Engineer: The target is the head-to-tail stopper protein, and the site spans a helix, a strand and nearby loops, one rich in glycine.

The target's sequence is: MTATKFRKKPVEIEAMQLTKSNAAEVKGWVESFYDGRVVMRGGPQGGSRNATLIIRTLEGDHVASVGDFVIRGVQNEAYPCKPDIFAATYEAVQP

The starting minibinder, 88 residues long, is: MNELIETLKRLRDRAEEYKRRGNPTEEENKAFAEEIVRDLEEVLRRFPDLSEEIREEIEIQIKWAKAGIGLPQDRIDFYNFIIKKAEQ

In silico complex, binder last:
């Protein structure tokens, strides 16, 4: 057998869901921990409806659209996650 | 009379002219964003009968301009979007 099973260590992350109304807050939050460049812009066809966060990394851009979650990783990276994937992967930390 | 649409088209044309100049300084971009805020606040004041949908889109664009969100092309796209909605 050449493969061995492993279990990923549990970690807590922070995330914000990007909405039409909170784009300024999401941009500011990401800038508070992420060392790279972030650009937020409106969608090309509908004013504010397709707000887009562009997270520039050495390996290329990651793009979050309205409805996506923006995740703060454990090493202060920022990356998008589709809402259905987020729901399948994460749960709220309860008191 | 479509005074709202004529106003929006004039504002779009100014945004197109700003984009065409190219190569803006950071201070010029900030001043243009403040101009966008003033223009849109005036639209809200002059046209109190705006539909809820149009009003909400204008208010979000004001918030975005105040926060430094958007490129000049985003302003142009916004005005075209609102003009289309007003023409319905």

Analyst: Everything said here about structures and binding comes from computational prediction, not measurement.

Engineer: The first design swaps binder residues Glu53 to Arg, Gln61 to Leu and Asp74 to Ser. Glu53 and Asp74 form salt bridges with target Arg49 and Arg41 respectively, while Gln61 grazes target Ser48. Does predicted binding improve?

Analyst: No, it regresses, and no reliable pose emerges. Losing the salt bridges may matter, but no single swap can be blamed. The start remains the working design until something beats it.

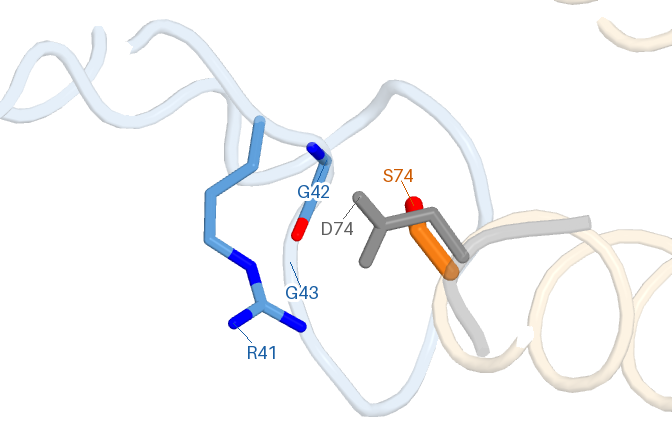
Asp74 to Ser on the earlier pose, with the old side chain gray, the new one orange, and target Arg41, Gly42 and Gly43 blue. Dashes in these pictures mark polar contacts in a single prediction; the text follows the consensus of the predictions, so the two can differ.

Engineer: Binder Glu57 pairs with target Lys20 and Arg49 and hydrogen-bonds to Ser48. Is Glu57 to Arg predicted to bind worse than the working design?

Analyst: Yes, worse, with no dependable placement. Arginine probably repels the positive side chains that glutamate attracts.

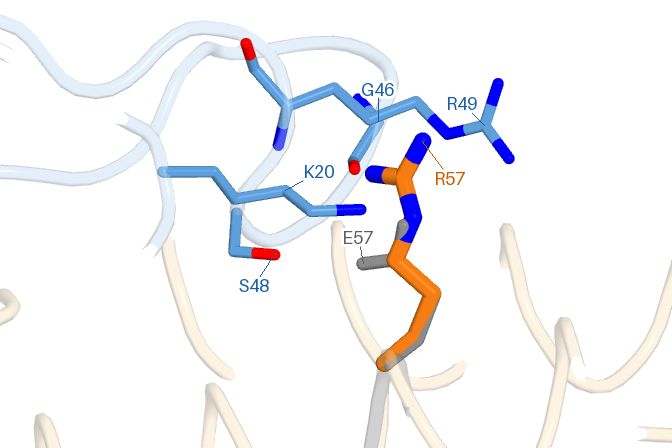
Glu57 to Arg on the earlier pose, near target Lys20, Ser48 and Arg49.

Engineer: Binder Asp74 lies against target Arg41, pairing with its charge. Does Asp74 to Tyr weaken predicted binding?

Analyst: Yes, it does, and the pose becomes uncertain. A bulky neutral ring apparently cannot replace that small acid.

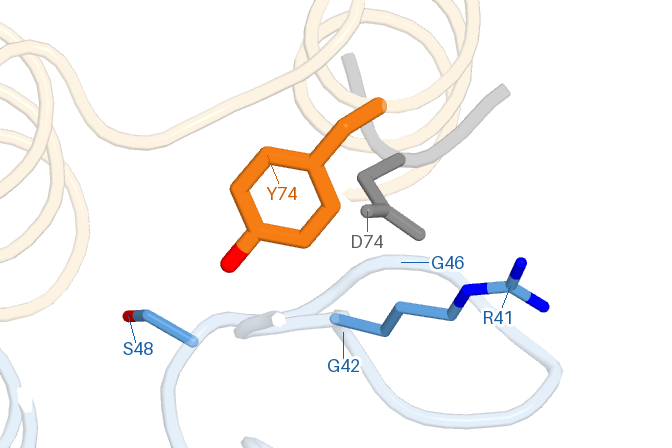
Asp74 to Tyr, near target Arg41 and Gly42.

Engineer: Binder Tyr79 has no consistent target contact. Is Tyr79 to Phe a predicted improvement?

Analyst: No, it is neither better nor worse. Phenylalanine finds no lasting partner either.

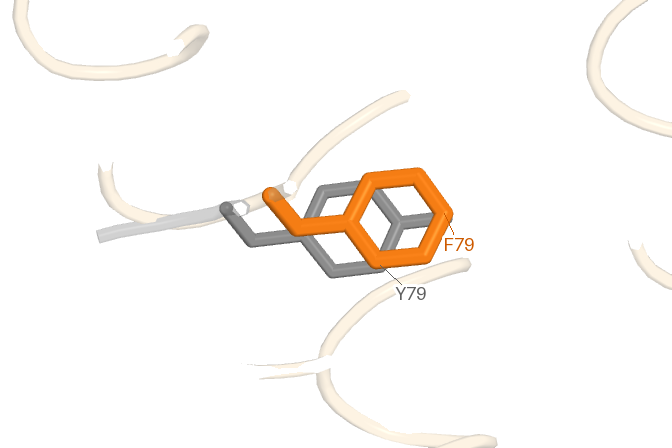
Tyr79 to Phe, with no target residue nearby.

Engineer: Binder Phe81 rests on target Gly46 and Arg49. Is modelled binding worse with Phe81 to Tyr?

Analyst: No, they're comparable. Tyrosine touches target Pro44 and Gly46, while binder Ile60 leaves target Lys20. Either ring seems able to cover this loop.

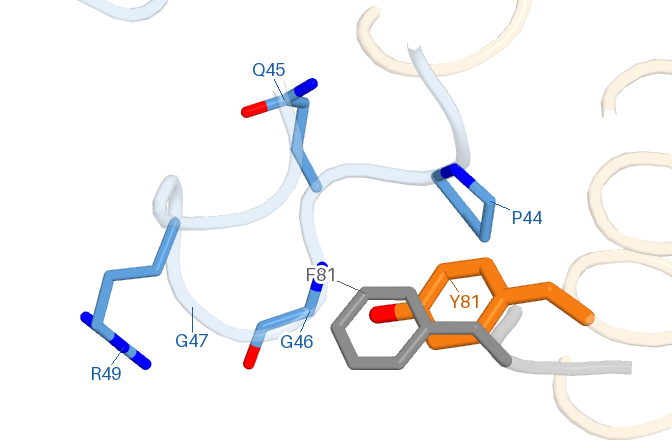
Phe81 to Tyr, near target Pro44, Gly46 and Arg49.

Engineer: Binder Glu53 and Phe81 contact target Arg49, and Asp74 contacts target Arg41. Does combining Glu53 to Trp, Asp74 to Met and Phe81 to Ser weaken predicted binding?

Analyst: Yes, and no convincing pose remains. Lost charge pairing and lost ring packing could both contribute.

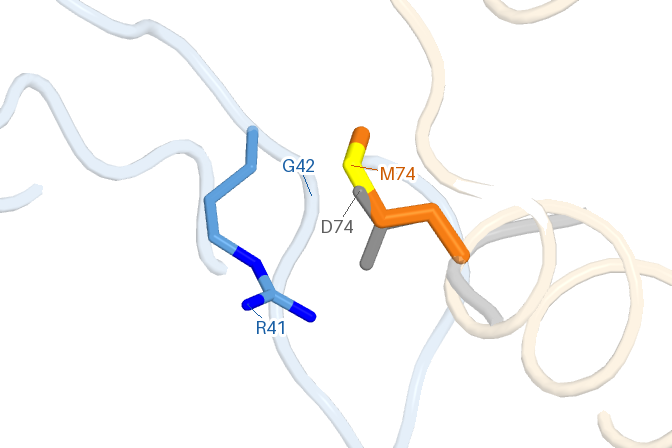
Asp74 to Met on the earlier pose, near target Arg41 and Gly42.

Engineer: Next come Glu53 to Lys, Lys63 to Phe and Phe81 to Tyr. Binder Lys63 contacts target Glu25 and the Ser21 backbone, and the others meet Arg49. Does computed binding improve?

Analyst: No, it regresses, without a trustworthy pose. Tyr81 is tolerated alone, so suspicion falls on the charge changes.

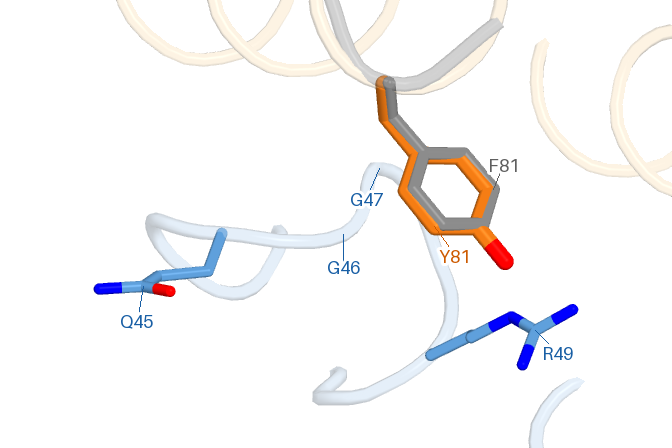
Phe81 to Tyr on the earlier pose, near target Gly46 and Arg49.

Engineer: Ile69, in a binder loop, touches target Ala23, Ala24 and Met40. Is Ile69 to Met expected to bind worse?

Analyst: No, about equally. Methionine keeps those partners and reaches target Lys27, but binder Glu57 and Ile60 lose contacts with Ser48. Gains and losses may cancel.

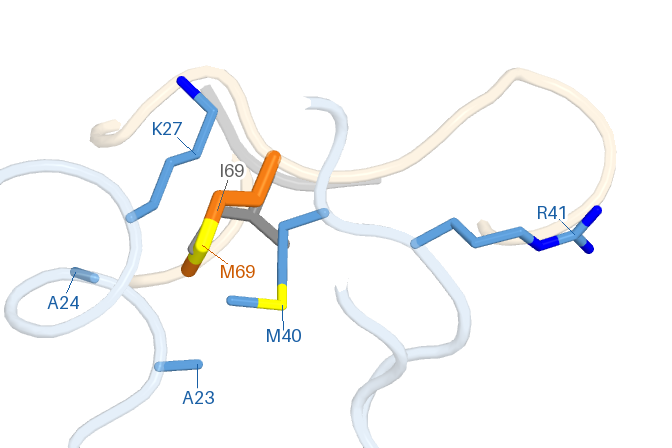
Ile69 to Met, near target Ala23, Ala24, Lys27 and Met40.

Engineer: Arg75, in the binder's fourth helix, has no regular target partner. Does Arg75 to His weaken predicted binding?

Analyst: No, it strengthens it, and His75 joins the working design. The pose shifts, bringing binder Ile60, Gln61 and Trp64 onto target Arg49. Histidine itself makes no consistent contact, so the effect looks indirect.

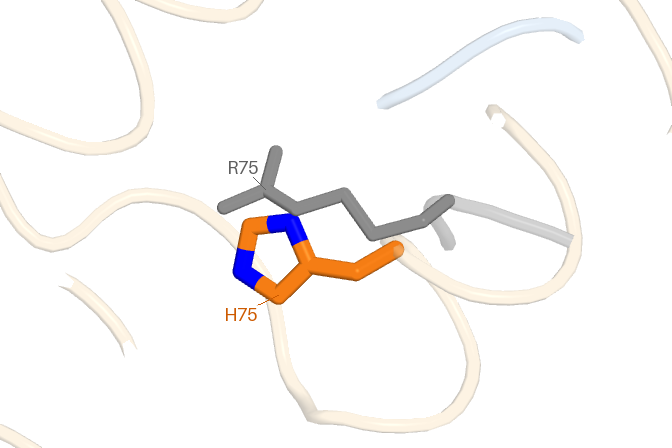
Arg75 to His, with no target residue nearby.

Engineer: Binder Trp64 touches target Ala23 and loop residues including Gly42 and Arg49. Ile69 meets target Ala23, Ala24 and Met40, and Leu71 meets Arg41. Do Trp64 to Asn, Ile69 to Leu and Leu71 to Glu together improve predicted binding?

Analyst: Yes, greatly, and all are carried forward. In a shifted pose, Asn64 touches target Met40 and hydrogen-bonds to the Ser48 backbone, Leu69 covers Met40 and Arg41, and Glu71 lies against Arg41. Binder Glu56 gains a salt bridge to Arg49, and Glu57 gains hydrogen bonds to Ser48. The loop may fit better, though credit cannot be divided here.

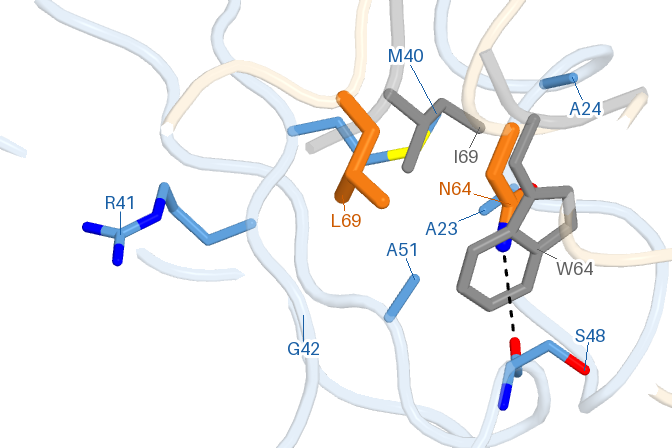
Trp64 to Asn and Ile69 to Leu, near target Met40, Arg41 and Ser48.

Engineer: With binder Glu71 now against target Arg41, is Glu71 to Phe predicted to bind worse?

Analyst: No, they're comparable, so glutamate stays. Phenylalanine touches target Val39 and Arg41, plausibly because aromatic rings also suit arginine.

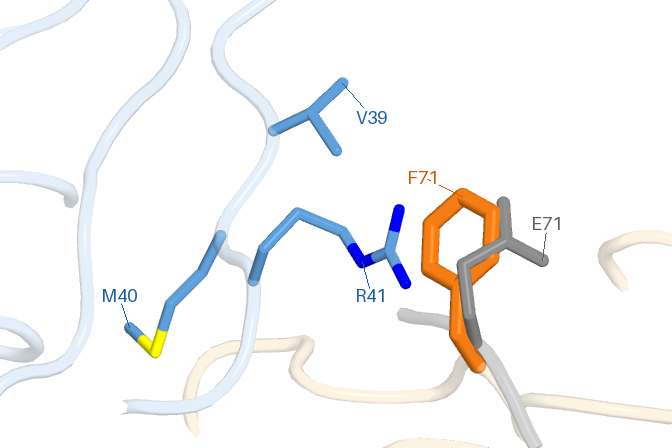
Glu71 to Phe, near target Val39, Met40 and Arg41.

Engineer: Binder Ala67 touches target Ala24, and its backbone hydrogen-bonds to Lys27. Does Ala67 to Trp weaken modelled binding?

Analyst: Yes, severely. Tryptophan touches target Ala24 and Gly28, but the hydrogen bond disappears. Its bulk probably prevents a close approach to that helix.

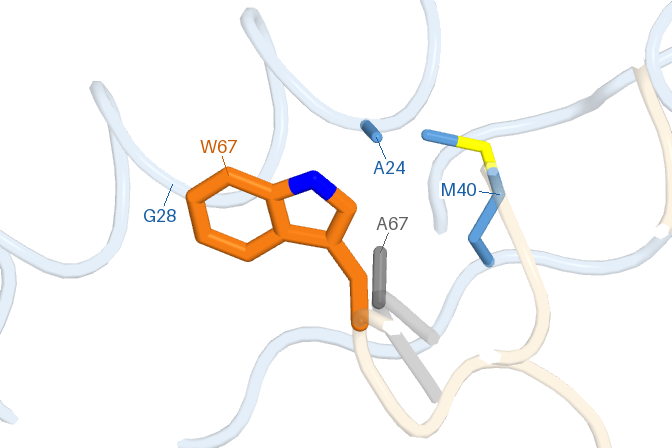
Ala67 to Trp, near target Ala24, Gly28 and Met40.

Engineer: Back beside target Arg41, is binder Glu71 to Met a predicted improvement?

Analyst: No, a large regression, with no reliable placement. Methionine offers arginine neither a negative charge nor a ring, which may matter in this pose.

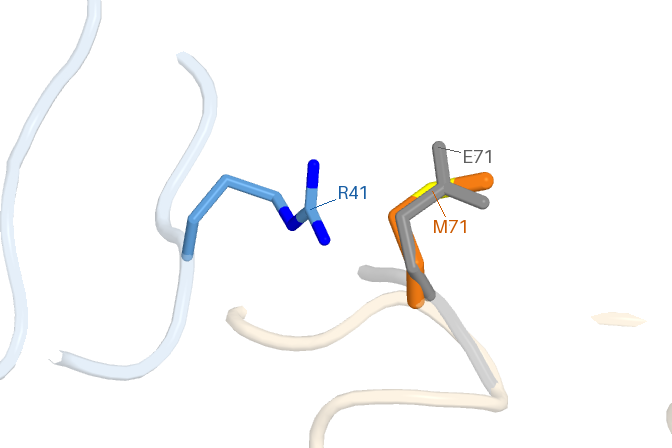
Glu71 to Met on the earlier pose, near target Arg41.

Engineer: Binder Tyr79 still lacks a lasting target contact. Is Tyr79 to Phe predicted to bind worse than the current working design?

Analyst: No, it's better, and it is kept. Phe79 has no consistent partner either, so contacts don't explain why a previously neutral swap now helps.

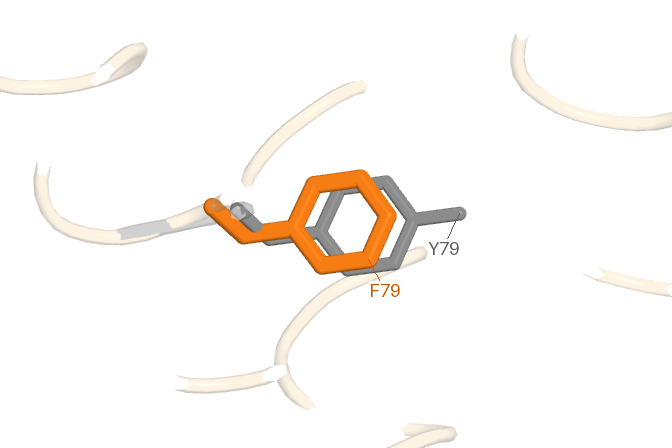
Tyr79 to Phe, with no target residue close enough to draw.

Engineer: Binder Asn64 meets target Met40 and the Ser48 backbone. Does reverting Asn64 to Trp weaken predicted binding?

Analyst: Yes, sharply, leaving the pose unresolved. This isolates asparagine's value in the present design, where a small hydrogen-bonding group probably fits better than the original ring.

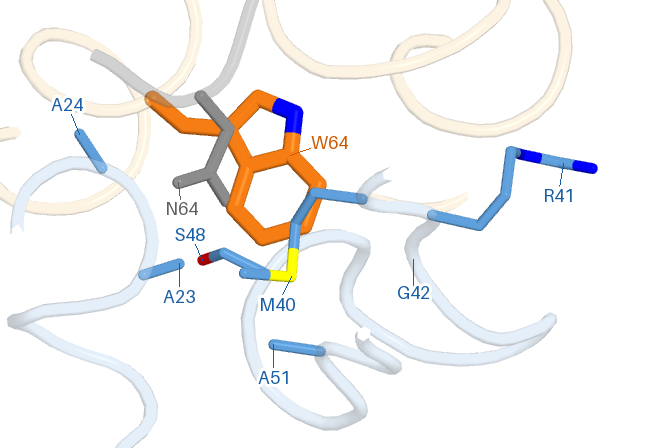
Asn64 to Trp, near target Met40 and Ser48.

Engineer: Binder Glu57 now hydrogen-bonds with target Ser48 and pairs with Arg49. Does Glu57 to Leu improve computed binding?

Analyst: No, it regresses badly. Leucine holds no consistent contact, the pose moves, and binder Phe78 and Phe81 leave the glycine-rich loop. Glutamate's polar bonds likely anchor that region.

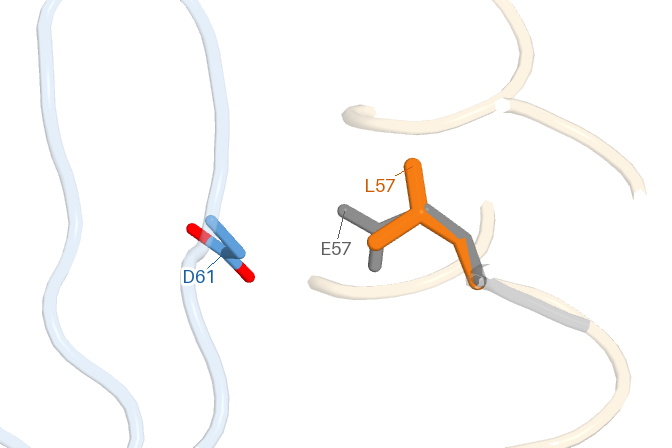
Glu57 to Leu, with the old binder laid onto the new pose, near target Asp61.

Engineer: Is predicted binding worse with binder Glu71 to Lys, again at the contact with target Arg41?

Analyst: Yes, far worse, with no credible pose. Repulsion may contribute, although neutral methionine also fares badly.

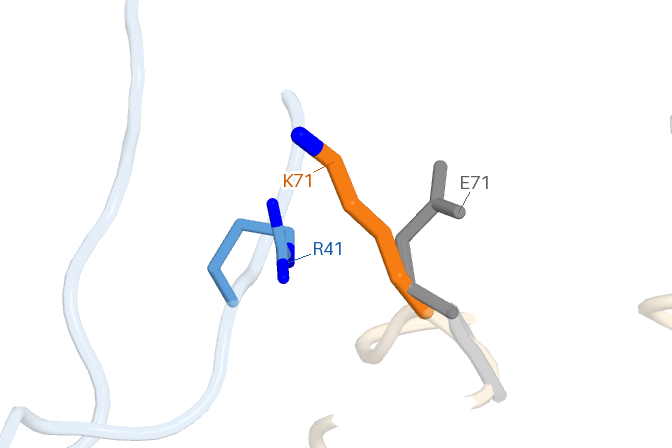
Glu71 to Lys on the earlier pose, near target Arg41.

Engineer: Binder Phe78 rests against target Ser48. Does Phe78 to Leu weaken modelled binding?

Analyst: Yes, greatly, and the placement becomes uncertain. Both are hydrophobic, so the ring's broad, flat shape probably matters.

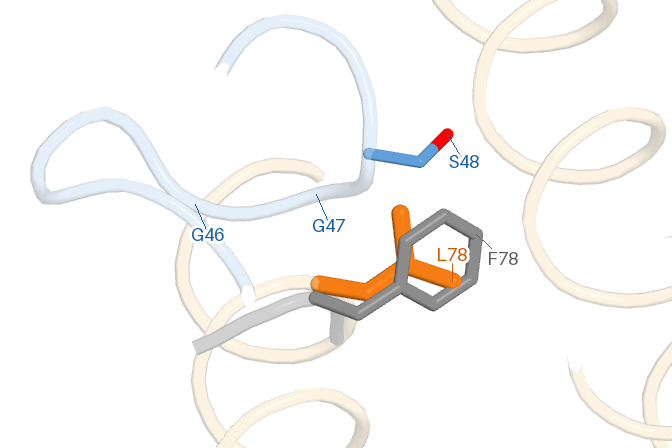
Phe78 to Leu, near target Gly46, Gly47 and Ser48.

Engineer: Binder Glu56 forms a salt bridge with target Arg49. Is Glu56 to Trp a predicted improvement?

Analyst: No, a large regression, without a dependable pose. Lost charge pairing is a likely cause, perhaps alongside the added bulk.

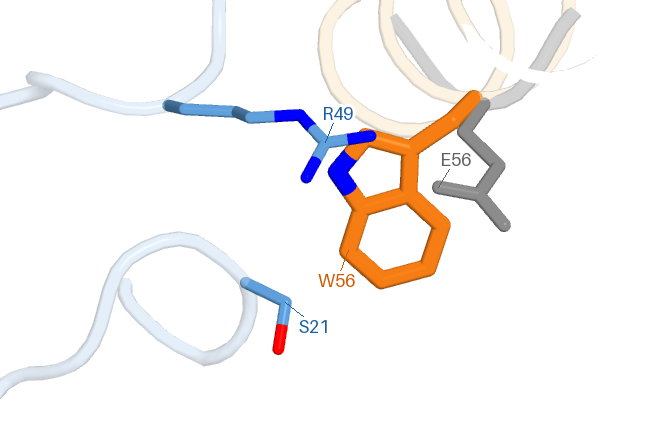
Glu56 to Trp on the earlier pose, near target Ser21 and Arg49.

Engineer: Which design is best overall?

Analyst: The one carrying Trp64 to Asn, Ile69 to Leu, Leu71 to Glu, Arg75 to His and Tyr79 to Phe. It is predicted to bind far better than the start, with a confidently modelled interface.

Its sequence is: MNELIETLKRLRDRAEEYKRRGNPTEEENKAFAEEIVRDLEEVLRRFPDLSEEIREEIEIQIKNAKAGLGEPQDHIDFFNFIIKKAEQ

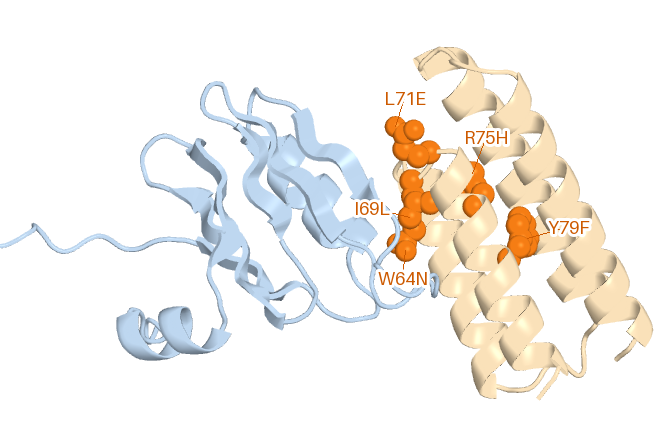
The whole final complex, with the target pale blue, the binder pale orange and side chains that differ from the start as orange spheres.

Engineer: What does this target want from a binder?

Analyst: The predictions favor acids facing its arginines: binder Glu56 and Glu57 at target Arg49, and Asp74 at target Arg41. They favor a small hydrogen-bonding asparagine at binder position 64 for the Ser48 backbone, and a compact alanine at 67 against the target's helix. Rings suit the glycine-rich loop, with phenylalanine at 78 and 81, though tyrosine serves at 81 in the starting pose.

Binder position 69 stays hydrophobic against Met40, and 71 takes glutamate or phenylalanine. Binder Lys63 pairs with target Glu25, but is never swapped alone. His75 and Phe79 help without consistent target contact, the latter only in the later design.

The predictions disfavor removing the acids at 56, 57 or 74, a positive charge at 57 or 71, methionine at 71, leucine at 78, and tryptophan at 64 or 67.